User: The target is the gas vesicle synthesis protein GvpO from Clostridium.

Target sequence: MLMVSIINSVNKFFEEVLEEKCRILGVVKDGENWKSICEVQIDPEYTTRKGIGDMVEIYNVYLDDKQEIVGYEVVSTQRRAMENNGFI

Starting nanobody, numbered sequentially along the chain: DVQLVESGGGSVQAGGSLRLSCAASGRTELITTTAWFRQAPGKEREFVVAIIWLIGSTSYADSVKGRFTISVDNAKDTVYLQMNSLKPEDTAVYYCAALALQEGTNFHKLYWGLGTQVTVSS

Here is the predicted structure of the unmutated complex.
């Protein structure tokens, strides 16, 4: 399935080229091209020690109409949604 | 705004060695990561190795670990791939790729070289 192929390509790109593990939040069509929205957790040992909560960087990964990656951007740093513990 | 030119490809017997070079030009100060990919006839392009320039961190495909070594010469803006203990299955066109920040943005664009042929005969 096309979505699965994009997800696999983006995961491999992060692990192999960027040396990061990502969580893919969504894949959207962008004209004839594609965009994958991903999050990468900021070092949890550091953020726990500083008491600033579970932080992620949000990435946009851009793919062409042949589902090949053409580039990426770092969009923002955000606190990941907290379930029941309320830490900041 | 980045150009990549590969060289050093050629033919070698199995067990031999080759050293590939990737010379970068243009706005090379914006390069953050370089990588080698390869593509054999009739196959999809596959990852070989990457290096993050600032920290020297490397990532190798399992099929080449222990045989291939990537390095960067920052003074020459050149990336090297030392390939030892070559096998016939290493036969492919090898492509250099680079991620470079587009000035004035937060976008990293992926640039590709034209490739260099490596042929390993039995």
């Amino acid at each position: 399935m096309l979505m699965v192929s994009i997800i696999n390509s983006v995961n491999k790109f992060f692990e192999e080229v960027l040396e990061e593990k990502c969580r893919i939040l969504g894949v959207v069509k962008d004209g004839e091209n594609w965009k994958s929205i991903c999050e990468v957790q900021i070092d949890p040992e550091y953020t726990t020690r500083k008491g600033i909560g579970d932080m992620v960087e949000i990435y946009n990964v851009y793919l062409d109409d042949k589902q090949e990656i053409v580039g990426y951007e770092v969009v923002s740093t955000q606190r990941r949604a907290m379930e029941n513990n309320g830490f900041i | 705004d980045v150009q990549l030119v590969e060289s050093g490809g050629g033919s070698v017997q199995a067990g031999g060695s080759l050293r590939l070079s990737c010379a970068a030009s243009g706005r090379t100060e914006l390069i953050t990561t370089t990588a080698w990919f390869r593509q054999a006839p009739g196959k999809e392009r596959e990852f070989v190795v990457a290096i993050i320039w600032l920290i020297g961190s490397t990532s190798y495909a399992d099929s080449v670990k222990g045989r291939f070594t990537i390095s960067v010469d920052n003074a020459k803006d050149t990336v090297y791939l030392q390939m030892n203990s070559l096998k016939p299955e290493d036969t492919a066109v090898y492509y250099c790729a680079a991620l470079a920040l587009q000035e004035g943005t937060n976008f990293h664009k992926l640039y590709w070289g034209l490739g260099t042929q490596v042929t390993v005969s039995s």

Advisor: All structures and binding effects discussed here are inferred by computation, not measured.

User: What happens when the binder takes F107L and L110K, both in CDR3?

Advisor: Predicted affinity decreases sharply. In the starting design, our first template, Phe107 lies against the target's Tyr62, Gly71, Tyr72 and Glu73, while Leu110 packs on target Val70 and shares a backbone hydrogen bond with it. The mutant has no reliable docking position. A smaller side chain at 107 or a charge beside the valine could be responsible.

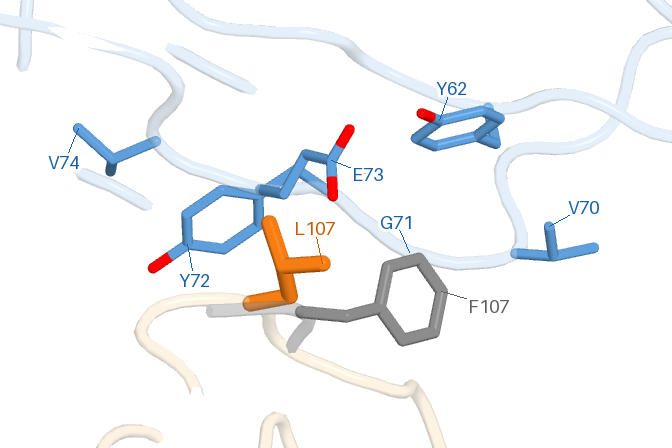
F107L laid onto the template's pose near target Tyr62 and Val70 to Val74, with the old side chain gray, the new one orange and target residues blue. In every panel, a dashed line is a polar contact in that particular model; the description keeps to bonds found in a majority of the models.

User: What about T33N in CDR1 with I52L in CDR2?

Advisor: This mutant scores above the template and replaces it. Thr33 only grazes the target's helical Val17, whereas Asn33 hydrogen-bonds to its backbone. Ile52 brushes target Val17, Leu18 and Glu19, whereas Leu52 packs against Glu19. Firmer contact at either position may explain the gain.

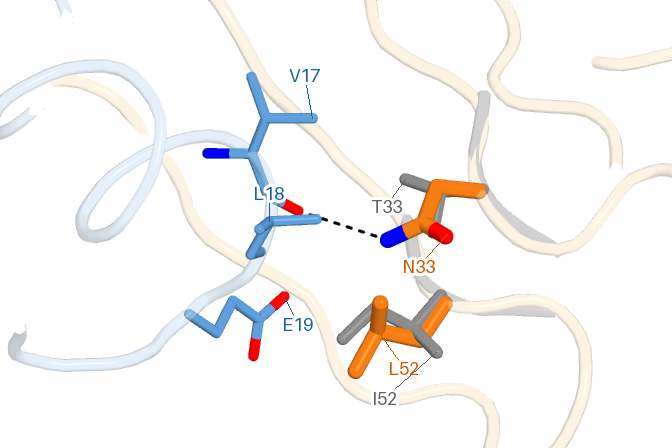
T33N and I52L with target Val17, Leu18 and Glu19.

User: How does CDR3 respond to N106Y with F107V?

Advisor: The pair is predicted to be very harmful, and no dependable complex emerges. In the template, Asn106 hydrogen-bonds to the backbone of target Val74, and Phe107 covers target Tyr62, Gly71 and Tyr72. Valine probably covers too little of that surface, although the tyrosine may contribute to the loss.

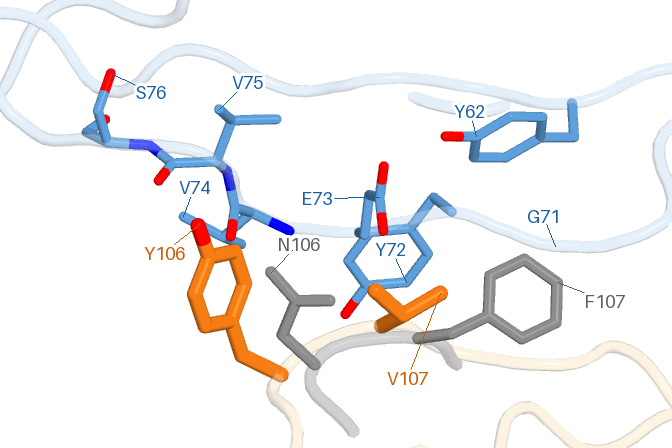
N106Y and F107V laid onto the template's pose near target Tyr62 and Gly71 to Ser76.

User: And larger aromatics, F107W with L110F?

Advisor: They are expected to reduce affinity greatly, leaving the binder's placement uncertain. The template's Leu110 fits against target Ile69 and Val70, and Phe107 sits along the same strand. Both replacements are hydrophobic, so the trouble may be bulk that pushes the two backbones apart.

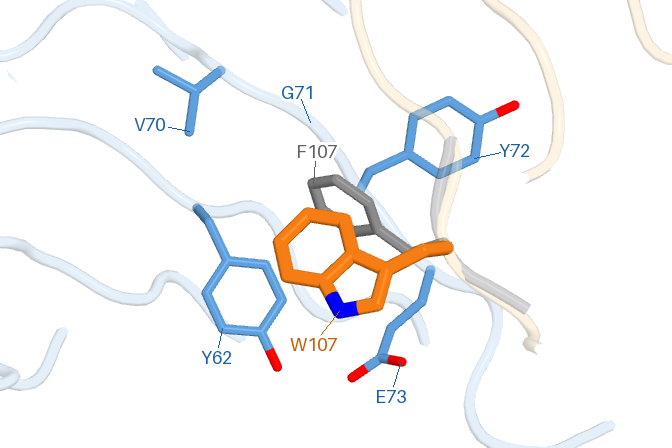
F107W with target Tyr62 and Val70 to Glu73.

User: What do S57H in CDR2 and L99E in CDR3 do?

Advisor: The mutant scores far below the template and has no settled pose. Ser57 normally hydrogen-bonds to Glu19, in a target loop, and Leu99 rests on the target's Phe13 and Tyr72. Burying a carboxylate against those rings would probably be costly, but the histidine could also matter.

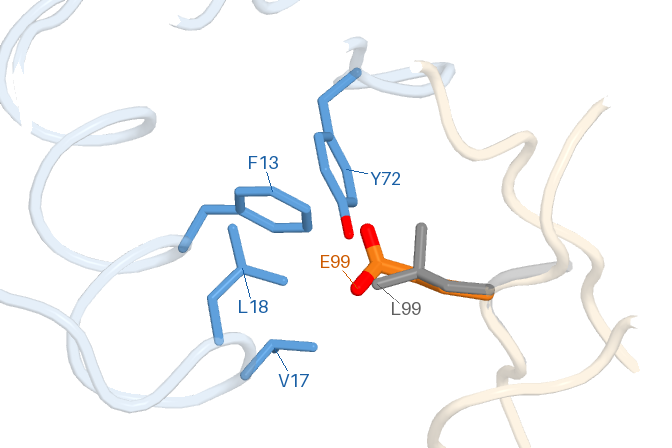
L99E laid onto the template's pose near target Phe13, Val17, Leu18 and Tyr72.

User: What does S57H do alone?

Advisor: Predicted affinity decreases, though less severely. His57 still hydrogen-bonds to target Glu19, but other contacts disappear: binder Phe47 with target Val17, Leu52 with Glu19, and Ser59 with the Glu16 backbone. The larger ring seems to keep its bond at its neighbours' expense. This milder loss also suggests that L99E adds harm in the previous mutant.

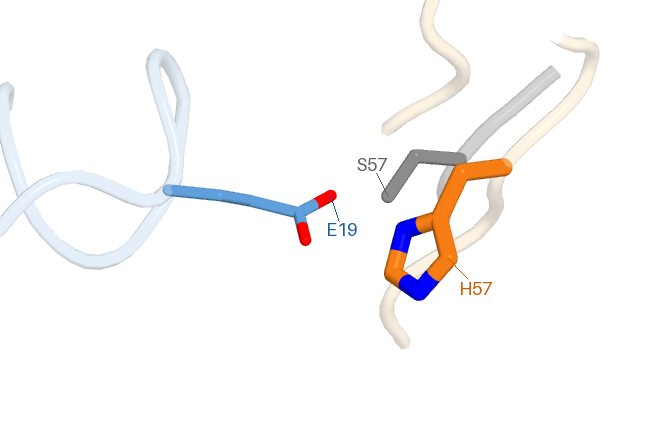
S57H with target Glu19.

User: How about N33F together with F107W?

Advisor: A large drop in affinity is predicted, with no convincing binding arrangement. Phenylalanine cannot reproduce the hydrogen bond from Asn33 to the target's Val17 backbone, and tryptophan may crowd the surface that Phe107 occupies. Both mutants with Trp107 fare badly, but each carries a second substitution, so its own effect is unresolved.

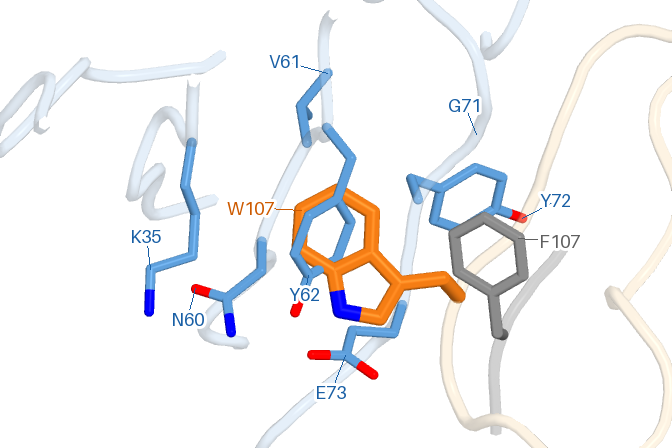
F107W laid onto the template's pose, with target residues including Tyr62, Gly71, Tyr72 and Glu73.

User: What if the only substitution is S57Y?

Advisor: It is predicted to be strongly harmful, and the model no longer places the binder with confidence. Tyrosine has a hydroxyl, like the Ser57 that bonds to target Glu19, but holds it much farther from the backbone. Taken with the histidine result, this suggests the position needs a small side chain.

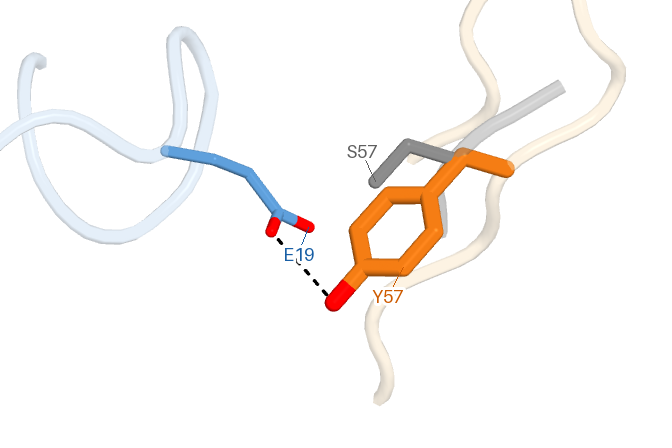
S57Y with target Glu19.

User: Does E29D in CDR1 change anything?

Advisor: It is predicted to be harmless, with no real gain, so the template stays. Neither Glu29 nor Asp29 makes lasting contact with the target, and the substitution preserves the charge.

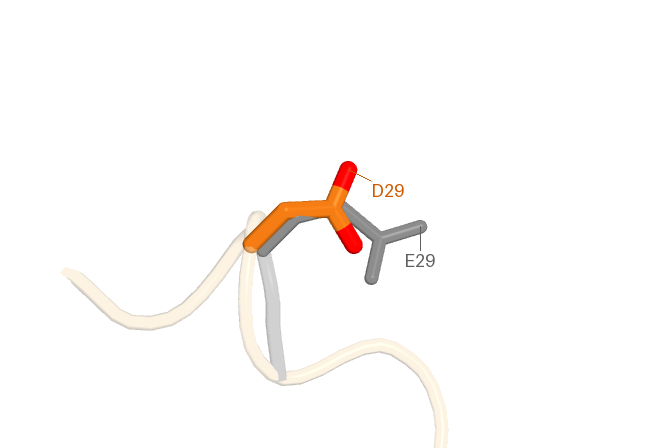
E29D, with no target residue close enough to be drawn.

User: What is the effect of F107I with L110E?

Advisor: This combination is expected to reduce affinity drastically and yields no trustworthy pose. Isoleucine lacks the flat face that Phe107 presents to target Tyr62, Gly71 and Tyr72. Glutamate puts a negative charge where Leu110 meets the target's nonpolar Ile69 and Val70. Either mismatch could unseat CDR3.

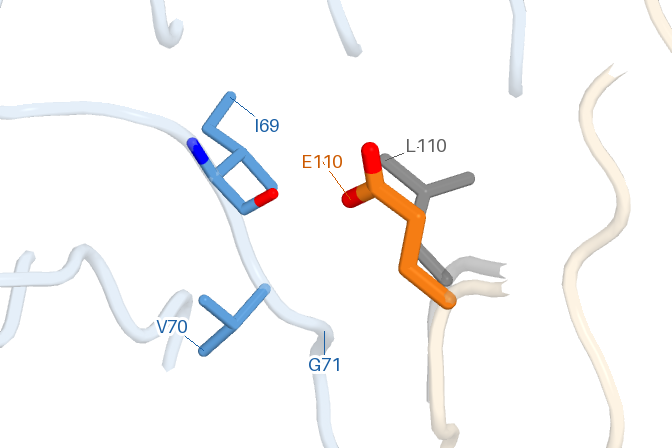
L110E laid onto the template's pose near target Ile69, Val70 and Gly71.

User: And S57I combined with H108W in CDR3?

Advisor: The mutant scores well below the template, a large loss, and its docking is unresolved. Isoleucine cannot make the side-chain hydrogen bond from Ser57 to target Glu19. His108 packs on target Tyr72 and pairs with it backbone to backbone, an arrangement that a bulkier tryptophan might disturb. The two effects cannot be separated.

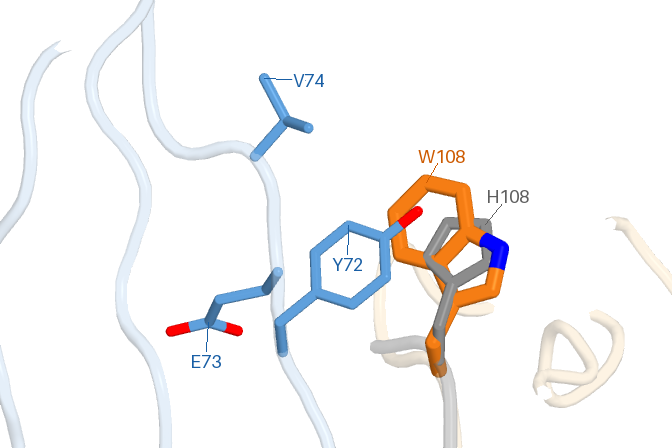
H108W laid onto the template's pose near target Tyr72, Glu73 and Val74.

User: How does L52S with N106I compare?

Advisor: Predicted affinity is about the same, and the template is kept. Ser52 gives up the leucine's packing on target Glu19. Ile106 trades the hydrogen bond to the target's Val74 backbone for packing on Glu73 and Val75. The changes may offset each other, or both may matter little.

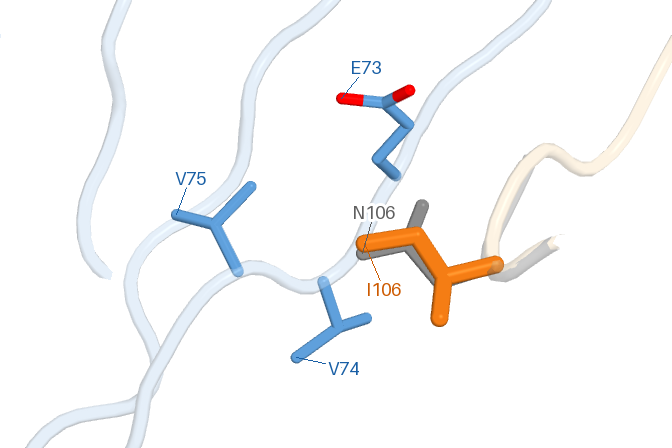
N106I with target Glu73, Val74 and Val75.

User: What about N33D with I55T in CDR2?

Advisor: Together they are predicted to be very harmful. The binder adopts a different pose, in which Asp33 lies against target Met3, and the bond from Asn33 to the Val17 backbone is gone. Position 55 has no steady contact before or after. Aspartate is therefore the likelier cause, though it is not isolated: it lacks asparagine's hydrogen-bond donor and brings negative charge toward an acidic patch.

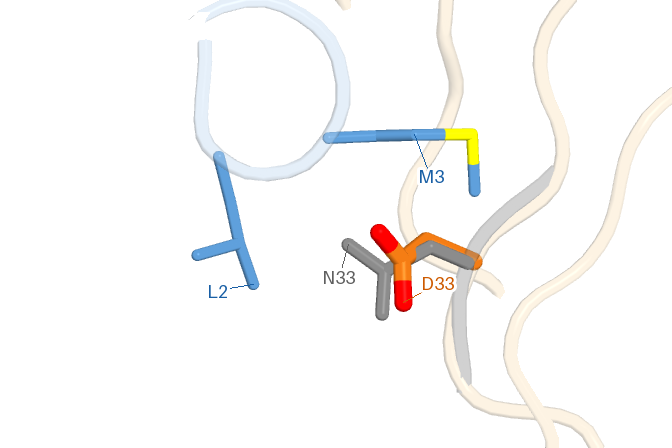
N33D with target Leu2 and Met3, the old binder laid onto the new pose.

User: What does L52K do?

Advisor: It is expected to enhance affinity, and this mutant becomes the template, carrying Asn33 and Lys52. Like leucine, lysine packs on target Glu19, but it also hydrogen-bonds to the backbone of Leu18 at the end of the helix. Its long carbon chain and terminal amine appear to suit both jobs. The positive charge may also help among the target's glutamates, although no salt bridge is modelled for it.

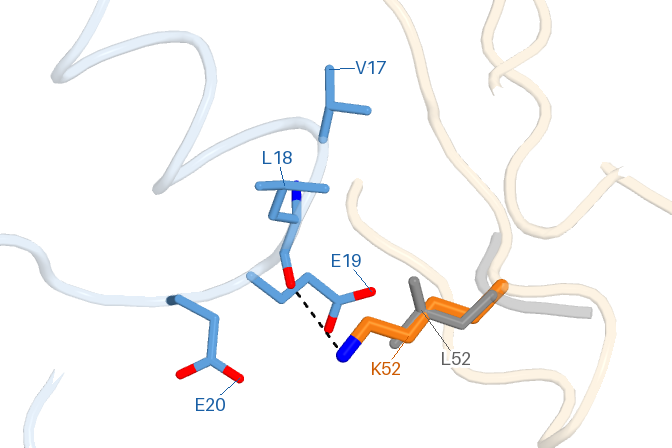
L52K with target Val17, Leu18, Glu19 and Glu20.

User: What happens with L110N on its own?

Advisor: Predicted affinity decreases steeply, and no reliable complex remains. Asparagine is close to leucine in size and could in principle keep the backbone bond to target Val70. The likely problem is a polar amide against target Ile69 and Val70. This single substitution shows that position 110 matters, and it fits the losses in the mutants with lysine or glutamate there.

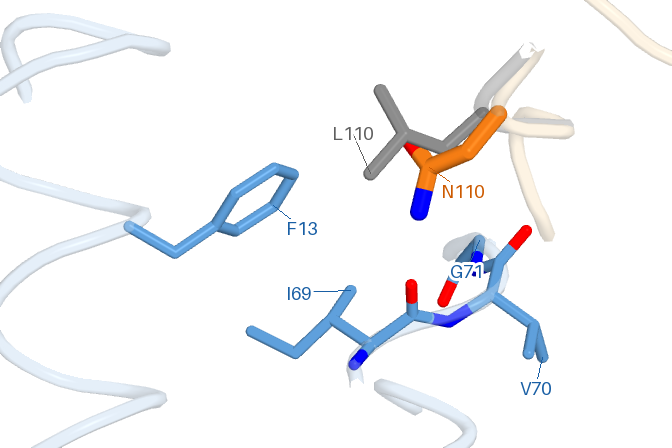
L110N laid onto the template's pose near target Phe13, Ile69, Val70 and Gly71.

User: And N106F alone?

Advisor: The mutant scores level with the template, which is retained. Phe106 loses the hydrogen bond to the target's Val74 backbone and only skims Tyr72, Glu73 and Val74. That bond thus seems dispensable. Tolerance of a ring here also points toward F107V as the main problem in the earlier N106Y and F107V mutant.

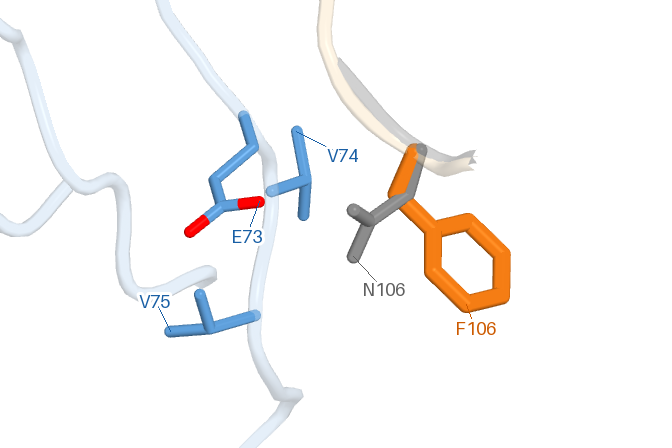
N106F with target Glu73, Val74 and Val75.

User: How does S59Y in CDR2 fare with F107I?

Advisor: The pair is expected to reduce affinity, so neither substitution is carried forward. Ser59 hydrogen-bonds to the target's Glu16 backbone and packs on Glu19, whereas Tyr59 bonds to Glu15 and packs on Glu16 and Glu19. Ile107 retains contact with target Glu73 but loses Tyr62, Gly71 and Tyr72. Binder Asn106 gains a backbone-to-backbone bond with target Val74. The lost aromatic packing plausibly outweighs the new contacts, though Tyr59 may share responsibility.

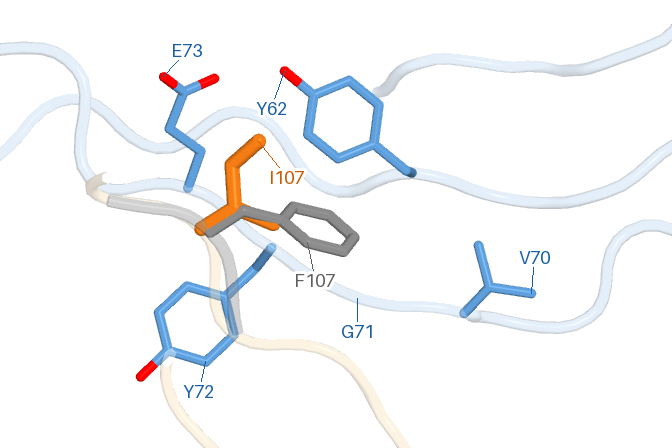
F107I with target Tyr62 and Val70 to Glu73.

User: Which design is best overall, and what does this target want from a binder?

Advisor: The best is the starting nanobody with T33N and I52K, the latter reached by way of leucine. It scores far above the start, and its predicted interface is moderately confident.

Final sequence: DVQLVESGGGSVQAGGSLRLSCAASGRTELITNTAWFRQAPGKEREFVVAIKWLIGSTSYADSVKGRFTISVDNAKDTVYLQMNSLKPEDTAVYYCAALALQEGTNFHKLYWGLGTQVTVSS

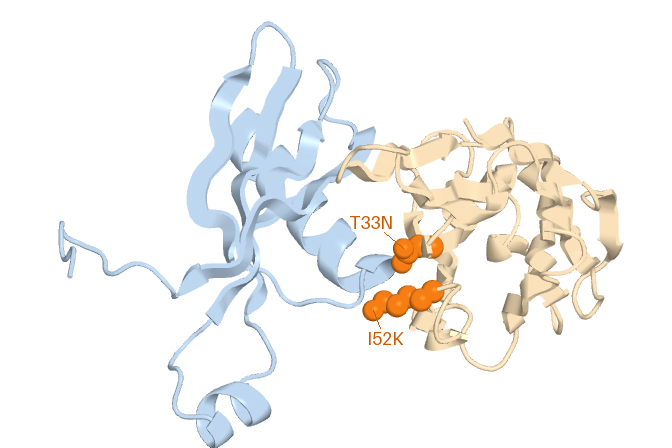
The whole final complex, with the target pale blue, the binder pale orange and side chains that differ from the start as orange spheres.

The predictions favor a binder that holds two neighbouring surfaces. Along the target's strand, they favor keeping Leu110 against Ile69 and Val70, Phe107 across Tyr62 and Gly71 to Glu73, and His108 on Tyr72, with backbone hydrogen bonds from positions 108 and 110. Binder Leu99 supplies nonpolar contact with target Phe13 and Tyr72. The evidence is most direct for Leu110, since the others change only in pairs.

At the target's helix end and adjoining loop, they favor well-placed hydrogen-bonding groups: Asn33 to the Val17 backbone, Lys52 to the Leu18 backbone, and small serines at 57 and 59 to Glu19 and the Glu16 backbone. In the binder's framework, Phe37 and Phe47 pack on target Val17 and Arg45 forms a salt bridge with target Glu68, though no mutant tests them.

Binder position 106 tolerates varied side chains, and position 29 accepts either acid. The predictions argue against rings at 57 and polar residues at 110 and, less directly, against replacing Phe107 or placing negative charge at 33 or 99.